# A nanobody interface with ferrous iron transport protein A

The surface covered by the nanobody lay on ferrous iron transport protein A from the Bacteroidota/Chlorobiota group. It comprised two strands, the N-terminal segment and the charged C-terminal tail, and offered a mixture of hydrophobic side chains, polar groups and exposed backbone.

Target sequence: MPLHRTKKGQRIRIHSMPHGPLRAQFIRMGISEGDSATCFERLPGGTVVLQKNRQQIAIGRSLANEILIVIVDESKD

Starting nanobody: QVQLQESGGGLVQPGGSLRLSCAASGSVSSIEQMGWYRQPPGKQREWVATITRYGTTVYADSVKGRFAISRDNAKNTVYLQMNDLKPEDTAVYYCNAILRRSISWGQGTQVTVSS

Here is the predicted structure of the unmutated complex.
Amino acid sequence: MPLHRTKKGQRIRIHSMPHGPLRAQFIRMGISEGDSATCFERLPGGTVVLQKNRQQIAIGRSLANEILIVIVDESKD
Amino acid sequence: QVQLQESGGGLVQPGGSLRLSCAASGSVSSIEQMGWYRQPPGKQREWVATITRYGTTVYADSVKGRFAISRDNAKNTVYLQMNDLKPEDTAVYYCNAILRRSISWGQGTQVTVSS
Repeated sequence: MPLHRTKKGQRIRIHSMPHGPLRAQFIRMGISEGDSATCFERLPGGTVVLQKNRQQIAIGRSLANEILIVIVDESKD
Repeated sequence: QVQLQESGGGLVQPGGSLRLSCAASGSVSSIEQMGWYRQPPGKQREWVATITRYGTTVYADSVKGRFAISRDNAKNTVYLQMNDLKPEDTAVYYCNAILRRSISWGQGTQVTVSS
């Protein structure tokens, strides 16, 4: 599902990112495919704030709509 | 790896209902998440609904309250119950399965809502 559709409190894993300049921008922000994070907040206008370890990362709506994520349930199997 | 087979598409009048099915085969234990996407005529593919391996469901705002995603683990099949269908729901509907490092897609099934 798109990252832009995540909700506050959801724990997610980054599955796929767009190719090209947007991908390089995400990597510079410290976001890589396979990374886990929590949706810390959704701001007006569609910005998603991710909590990754000690870092909060703000991702605008257009960028967040191009990132594919998986909702991670932390239940142990 | 994982093969997906959609079924249940068709022609329906506004206000009608359809149930789509997506049967998974192959390495089904590797599936982390399944979902439905749709591609309206002349538009980009858009996300519709998601179900996790633990049964958590999430919906696009445009379909919330009208569509329901569910799973039958015994049959490795995910369903999309579509109620109160509208002309704007007309699209090719695709099932997907998210694996750790890949995405599997079905071939698509046409849904047409027209009077």

Structures and binding effects alike were computed with a model that rated the interface, and none was measured. Each candidate was built on and compared with the baseline, the best design up to that point. Numbering ran sequentially along each chain, without an antibody scheme. All substitutions were in the nanobody, and the residues named as their contact partners belonged to the target.

## The strands and their flanking loops

The first candidate combined Ile98 to Ser with Arg100 to Asp in CDR3. Ile98 had rested against the target's His15 and Val70, and Arg100 had lain near the similarly charged Arg13. Binding was predicted to be much weaker, and no reliable complex emerged. Losing the hydrophobic side chain may have outweighed any relief of charge repulsion.

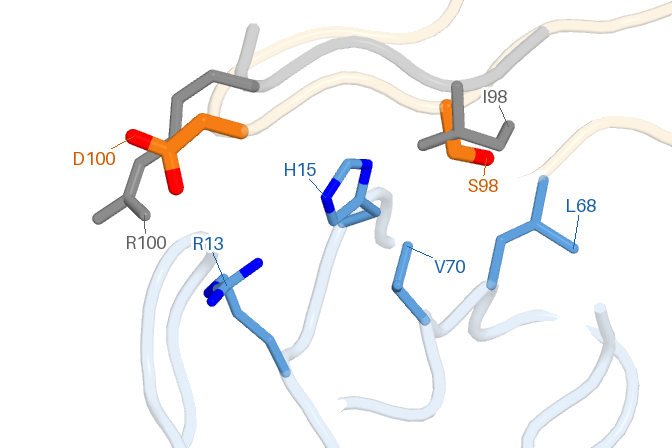
Ile98 to Ser and Arg100 to Asp near Arg13, His15 and Val70, with old side chains gray, new ones orange and target residues blue. These views use one predicted model apiece and draw its polar contacts as dashes; the text counts only contacts that most of the models share.

In CDR2, Thr56 to Arg and Val58 to Ala replaced residues that grazed Asp73 and lay against Met1, respectively. The predicted effect was neutral, and neither was kept. Arg56 formed a salt bridge with Asp73, perhaps offset by Ala58 scarcely reaching Met1 and the nanobody's Gln33 losing its hydrogen bond to Ile69.

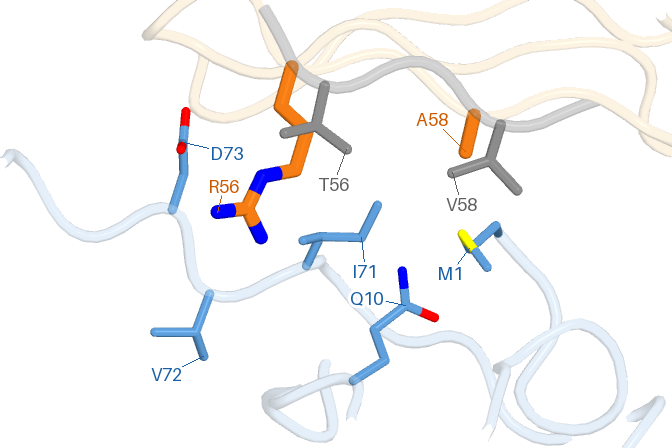
Thr56 to Arg and Val58 to Ala, with target Met1, Ile71 and Asp73.

Ile98 to Leu altered only the side chain facing His15 and Val70. This candidate was predicted to bind more tightly and became the baseline. Leucine touched the same partners, so the contacts did not explain the gain, although branching farther from the backbone may have improved the fit.

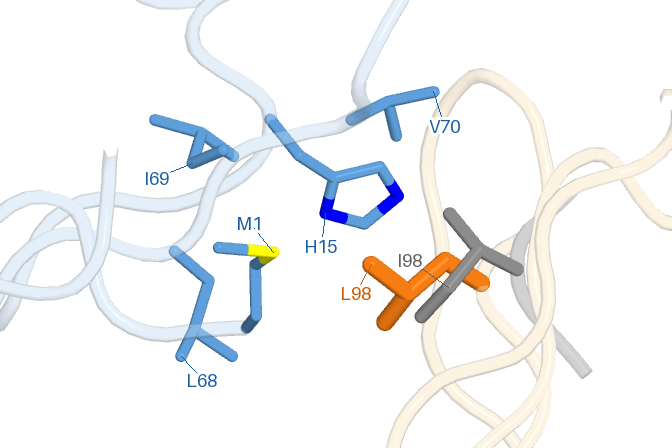
Ile98 to Leu beside target His15 and Val70.

## The exposed strand backbone

Gln33 to Trp was paired with Val58 to Tyr. Gln33, in CDR1, had hydrogen-bonded to the backbone of Ile69 and Ile71 while touching Val70, and Val58 had contacted Met1. The predicted effect was strongly negative. The nanobody could not be placed with confidence, possibly because a bulky indole could not reproduce the bonds of an amide, which both donates and accepts.

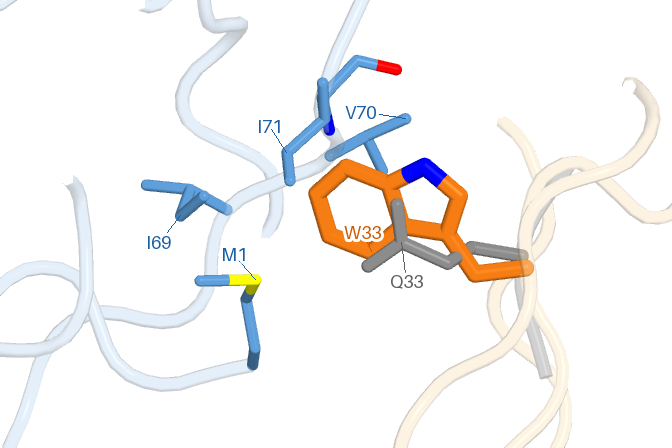
Gln33 to Trp, overlaid on the earlier pose, with target Ile69, Val70 and Ile71.

Gln33 to Ile replaced the same backbone-binding amide, this time alongside Tyr54 to Arg, which removed a ring lying against Asp73. Much weaker binding was predicted, again without a dependable pose. Isoleucine's side chain could form no hydrogen bonds, a plausible cause, but either substitution might have been responsible.

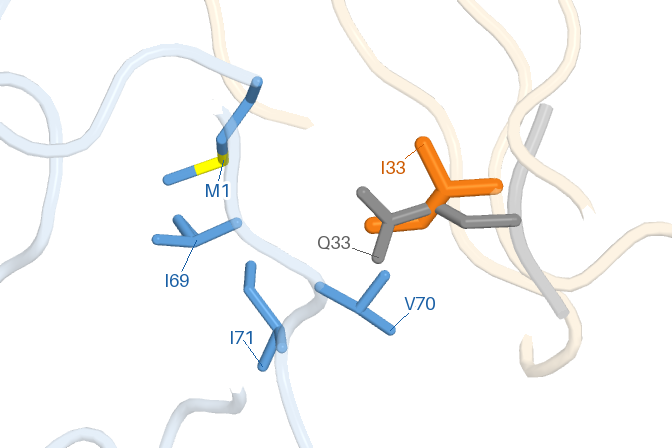
Gln33 to Ile near target Ile69, Val70 and Ile71.

Gln33 to Gly and Leu98 to Pro changed both the amide and the leucine that met His15 and Val70. The pair was predicted to bind far more weakly. Pro98 kept those partners, but Gly33 only brushed Val70. New contacts from the nanobody's Glu32 to Arg13 and His15, and from its Tyr37 to Leu68, apparently could not compensate.

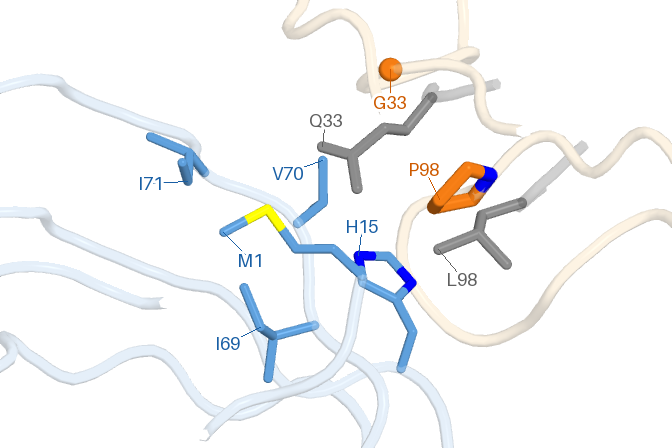
Gln33 to Gly and Leu98 to Pro, with target His15, Ile69, Val70 and Ile71.

## CDR3 at His15 and Val70

Leu99 to Pro and Ser102 to Thr involved residues that hydrogen-bonded to His15 through their own backbones. Predicted binding was essentially unchanged, and the baseline stood. Both bonds survived, while the nanobody's Ile103 shifted from His15 to Leu68. Main-chain contacts probably made these side chains easier to exchange.

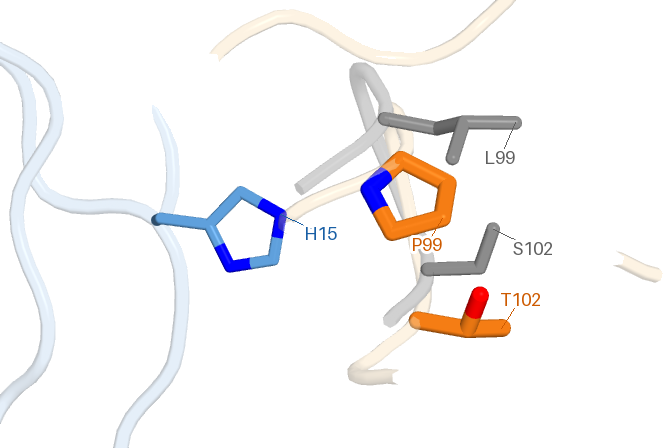
Leu99 to Pro and Ser102 to Thr around target His15.

Leu98 to Ser, made alone, replaced the side chain covering His15 and Val70. Its predicted effect was large and negative, and the modelled arrangement became uncertain. A small hydroxyl group presumably could not cover the histidine ring and valine methyl groups as leucine had, which could also account for the first candidate's result.

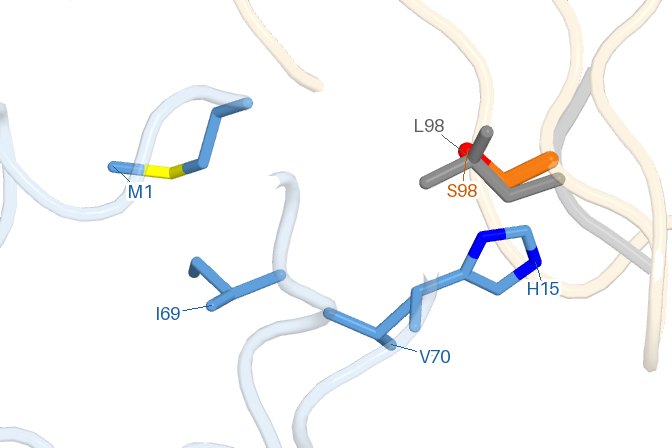
Leu98 to Ser facing target His15 and Val70.

Leu98 to Val revisited that patch, together with Ser102 to Gly at a backbone contact with His15. The candidate was predicted to bind more weakly. Val98 retained His15 but lost Val70, Gly102 hardly met His15, and the nanobody's Gln33 lost its bond to Ile69. Valine may have been too short, and new hydrogen bonds from the nanobody's Thr52 and Thr56 to Asp73 did not make up the difference.

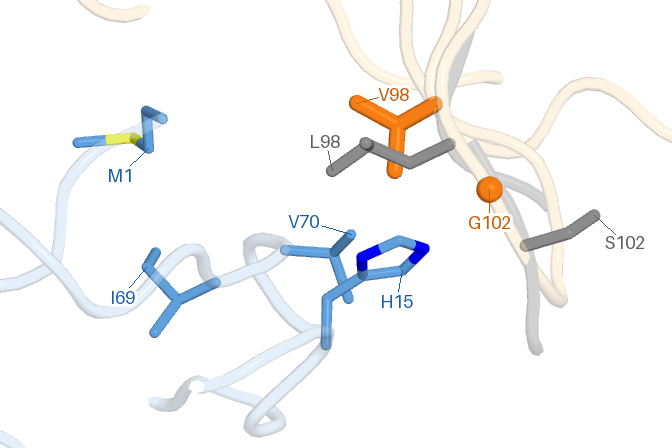
Leu98 to Val and Ser102 to Gly, with target His15, Ile69 and Val70.

## Around Ile71, Met1 and Leu68

Thr52 to Ser trimmed a CDR2 residue resting on Ile71, while Ser102 to Gly again altered the backbone partner of His15. The predicted effect was positive, and both substitutions entered the baseline. Ser52 stayed against Ile71, now joined by the nanobody's Thr56. In CDR3, Gly102 and Ile103 only skimmed His15, and Arg100 no longer lay near Arg13. Closer CDR2 packing or reduced repulsion could have helped, but neither substitution was tested alone.

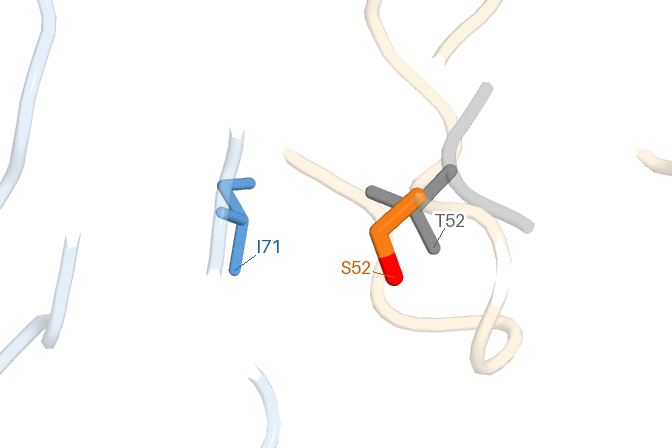
Thr52 to Ser against target Ile71.

Val58 to Tyr, at a position then touching Met1 and Lys7, was combined with Leu99 to Ala, at a backbone bond to His15. Weaker binding was predicted. Ala99 preserved that bond, and Tyr58 met Met1 and Ile71, but the nanobody's Thr56 lost contact with Ile71. The ring may have competed with threonine for this surface.

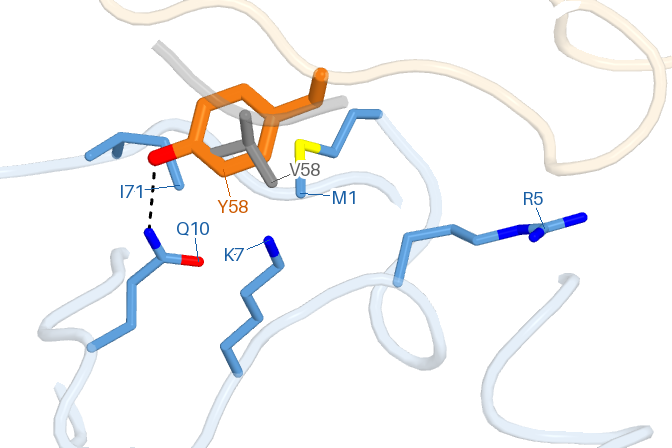
Val58 to Tyr among target Met1, Lys7, Gln10 and Ile71.

Leu99 to Ala was next paired with Ile103 to Pro, where isoleucine had only lightly touched His15, Ser16 and Leu68. Predicted affinity hardly moved, and the pair was set aside. Ala99 maintained the backbone bond to His15 and Pro103 settled against Leu68, suggesting that neither original side chain contributed much.

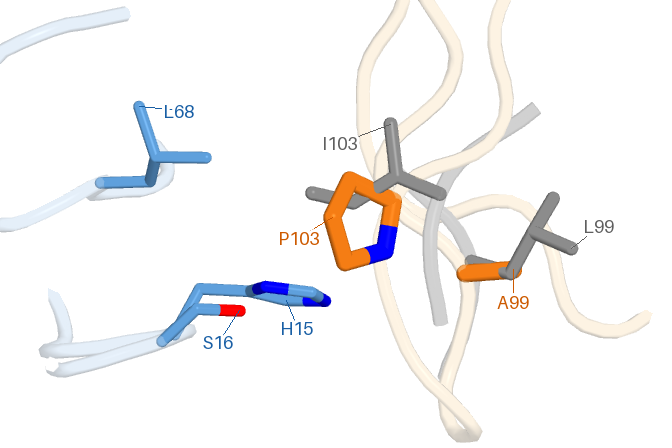
Leu99 to Ala and Ile103 to Pro, with target His15, Ser16 and Leu68.

Another candidate joined Leu99 to Ala with Thr56 to Glu, replacing the threonine that lay on Ile71. No appreciable change in binding was predicted, so the baseline remained. Glu56 kept Ile71 and hydrogen-bonded to Gln10, Ala99 still bonded to His15, and the nanobody's Tyr54 reached Val72. The new hydrogen bond may merely have repaid the cost of removing water from a carboxylate.

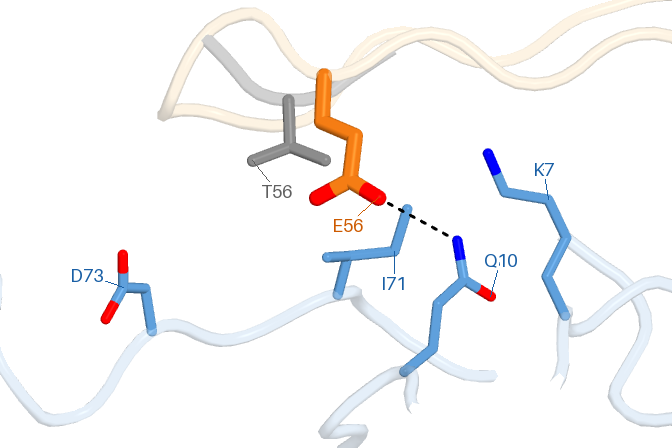
Thr56 to Glu near target Lys7, Gln10 and Ile71.

Ser52 to Tyr enlarged the residue at Ile71, and Leu98 to Ser shortened the one at His15 and Val70. This combination was predicted to bind much more weakly and gave no trustworthy complex. Serine at position 98 had already done as much alone, so little could be inferred about Tyr52.

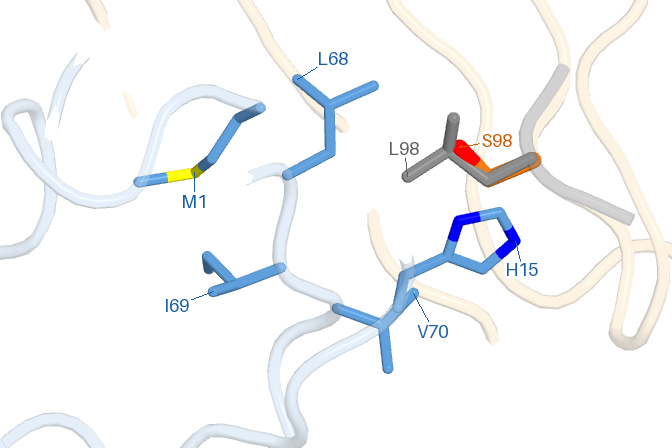
Leu98 to Ser, overlaid on the earlier pose, with target His15 and Val70.

Thr56 to Glu was then made by itself at the Ile71 contact. The predicted effect was negligible, and it was not adopted. Glu56 again touched Ile71 and bonded to Gln10, and the nanobody's Tyr54 again met Val72. The resemblance to the candidate that also carried Ala99 implied that the Leu99 side chain mattered little.

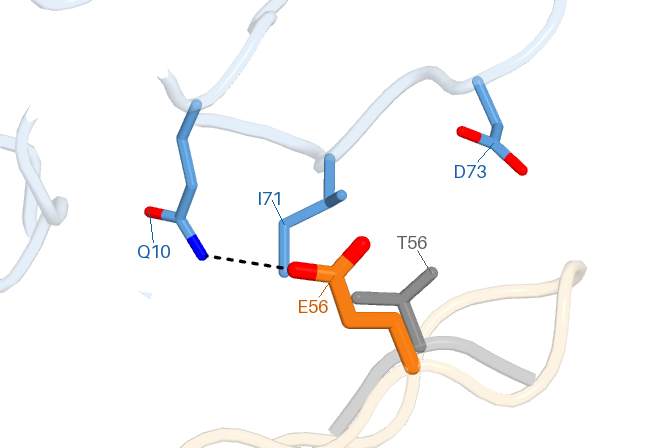
Thr56 to Glu with target Gln10, Ile71 and Asp73.

Thr56 to Glu and Val58 to Tyr together changed the residue on Ile71 and its neighbour on Met1 and Lys7. The pair was predicted to bind more tightly and was carried forward. Tyr58 lay against Met1, Lys7 and Ile71 and hydrogen-bonded to Gln10, whereas Glu56 only grazed Ile71 and Lys76. Elsewhere in the nanobody, Glu32 gained contact with Val70, and Tyr54 met Val72 and bonded to the Asp73 backbone.

Glu56 alone had been neutral, and Tyr58 had been unfavorable in the company of Thr56 and Ala99, so the benefit appeared to depend on the combination. Glutamate may have yielded room on Ile71, allowing tyrosine to use both its ring and its hydroxyl.

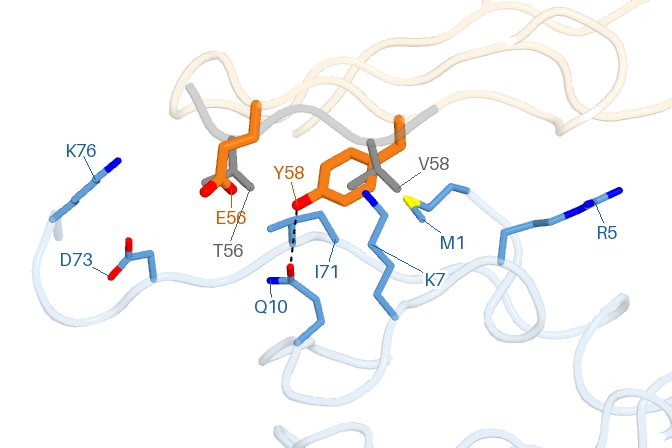
Thr56 to Glu and Val58 to Tyr, with target Met1, Lys7, Gln10, Ile71 and Lys76.

## Arg13 and the C-terminal tail

Glu32 to His was tried with Tyr58 to Gln. Glu32 had formed a salt bridge with Arg13 and touched Val70, while Tyr58 had spanned Met1, Lys7, Gln10 and Ile71. The predicted effect was sharply negative. His32 made only a hydrogen bond to Arg13. Gln58 lost Ile71 but kept the other partners and bonded to the Arg5 backbone, and the nanobody's Lys64 approached the like-charged Lys7. Hydrogen bonds seemed a poor exchange for charge pairing and aromatic packing.

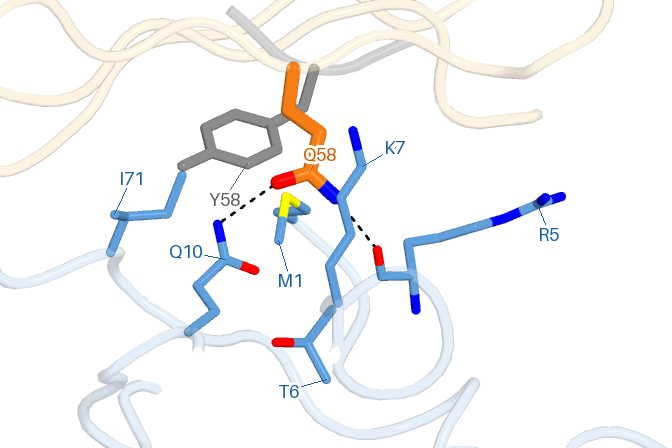
Tyr58 to Gln among target Met1, Arg5, Lys7, Gln10 and Ile71.

Tyr54 to Arg accompanied Leu98 to Pro, at the His15 and Val70 patch. Tyr54 had lain along Val72, Asp73, Lys76 and Asp77, hydrogen-bonding to Asp77 and the Asp73 backbone. Far weaker binding was predicted. Arg54 touched only Asp73 and formed no salt bridge despite the nearby acids, while Pro98 retained leucine's partners. Lost tail contacts and proline's constrained backbone were both plausible causes.

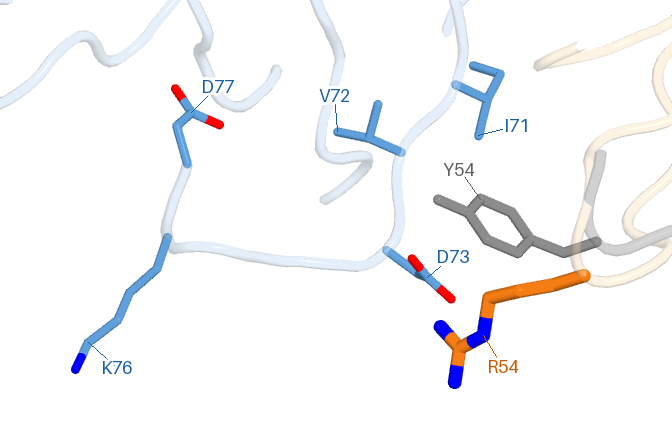
Tyr54 to Arg along target Val72, Asp73, Lys76 and Asp77.

Glu32 to Ala replaced the partner of Arg13 and Val70, and Leu99 to Phe changed a residue whose backbone bonded to His15. The candidate was predicted to bind more weakly. Ala32 scarcely reached either partner, whereas Phe99 preserved its bond, making the missing salt bridge the likelier explanation.

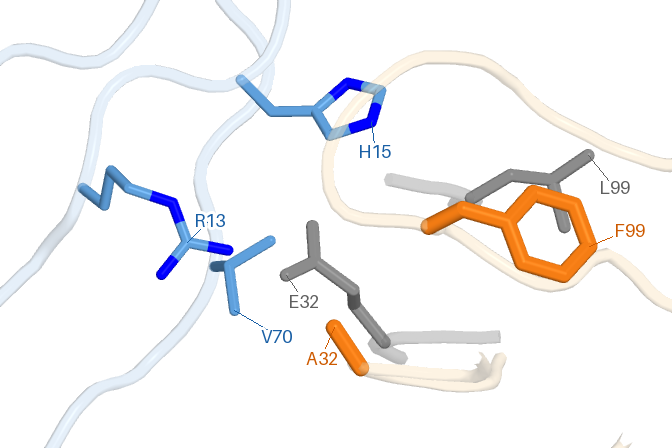
Glu32 to Ala and Leu99 to Phe, with target Arg13, His15 and Val70.

## The interface as a whole

The best design carried Thr52 to Ser, Thr56 to Glu, Val58 to Tyr, Ile98 to Leu and Ser102 to Gly. It was predicted to bind far more tightly than the starting nanobody, through a confidently modelled interface.

Final sequence: QVQLQESGGGLVQPGGSLRLSCAASGSVSSIEQMGWYRQPPGKQREWVATISRYGETYYADSVKGRFAISRDNAKNTVYLQMNDLKPEDTAVYYCNALLRRGISWGQGTQVTVSS

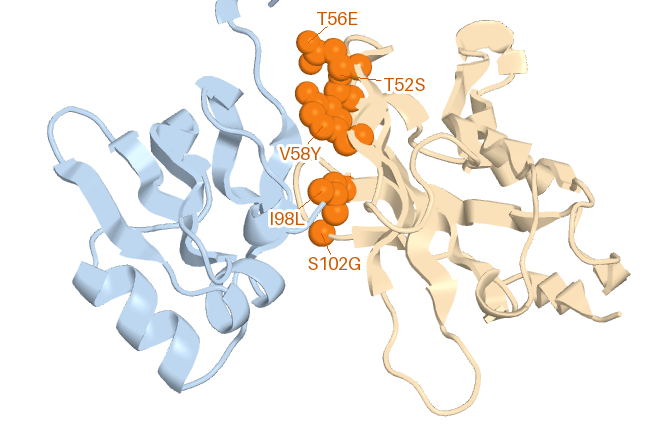
The final complex, with the target pale blue, the nanobody pale orange and side chains differing from the start as orange spheres.

Along the target's strands, the predictions favored leucine at nanobody position 98 over His15 and Val70, glutamine at 33 bonding to the Ile69 and Ile71 backbone, and an acidic residue at 32 opposite Arg13. In CDR2, they favored tyrosine at 54 along the tail and tyrosine at 58 between Met1, Lys7, Gln10 and Ile71, the latter together with Glu56. A small serine at 52 against Ile71 was preferred in combination with Gly102. The nanobody's Trp47 and Thr50 covered the target's N-terminus but were never varied.

Positions 99 and 102 held His15 through their backbones in the final model and tolerated different side chains. By contrast, the predictions argued against a small polar residue at 98 and, on the evidence of paired substitutions, against valine or proline there, replacing Gln33, removing the charge at 32, or exchanging the CDR2 tyrosines for flexible polar residues. An added hydrogen bond or salt bridge from position 56 was not enough to improve predicted binding.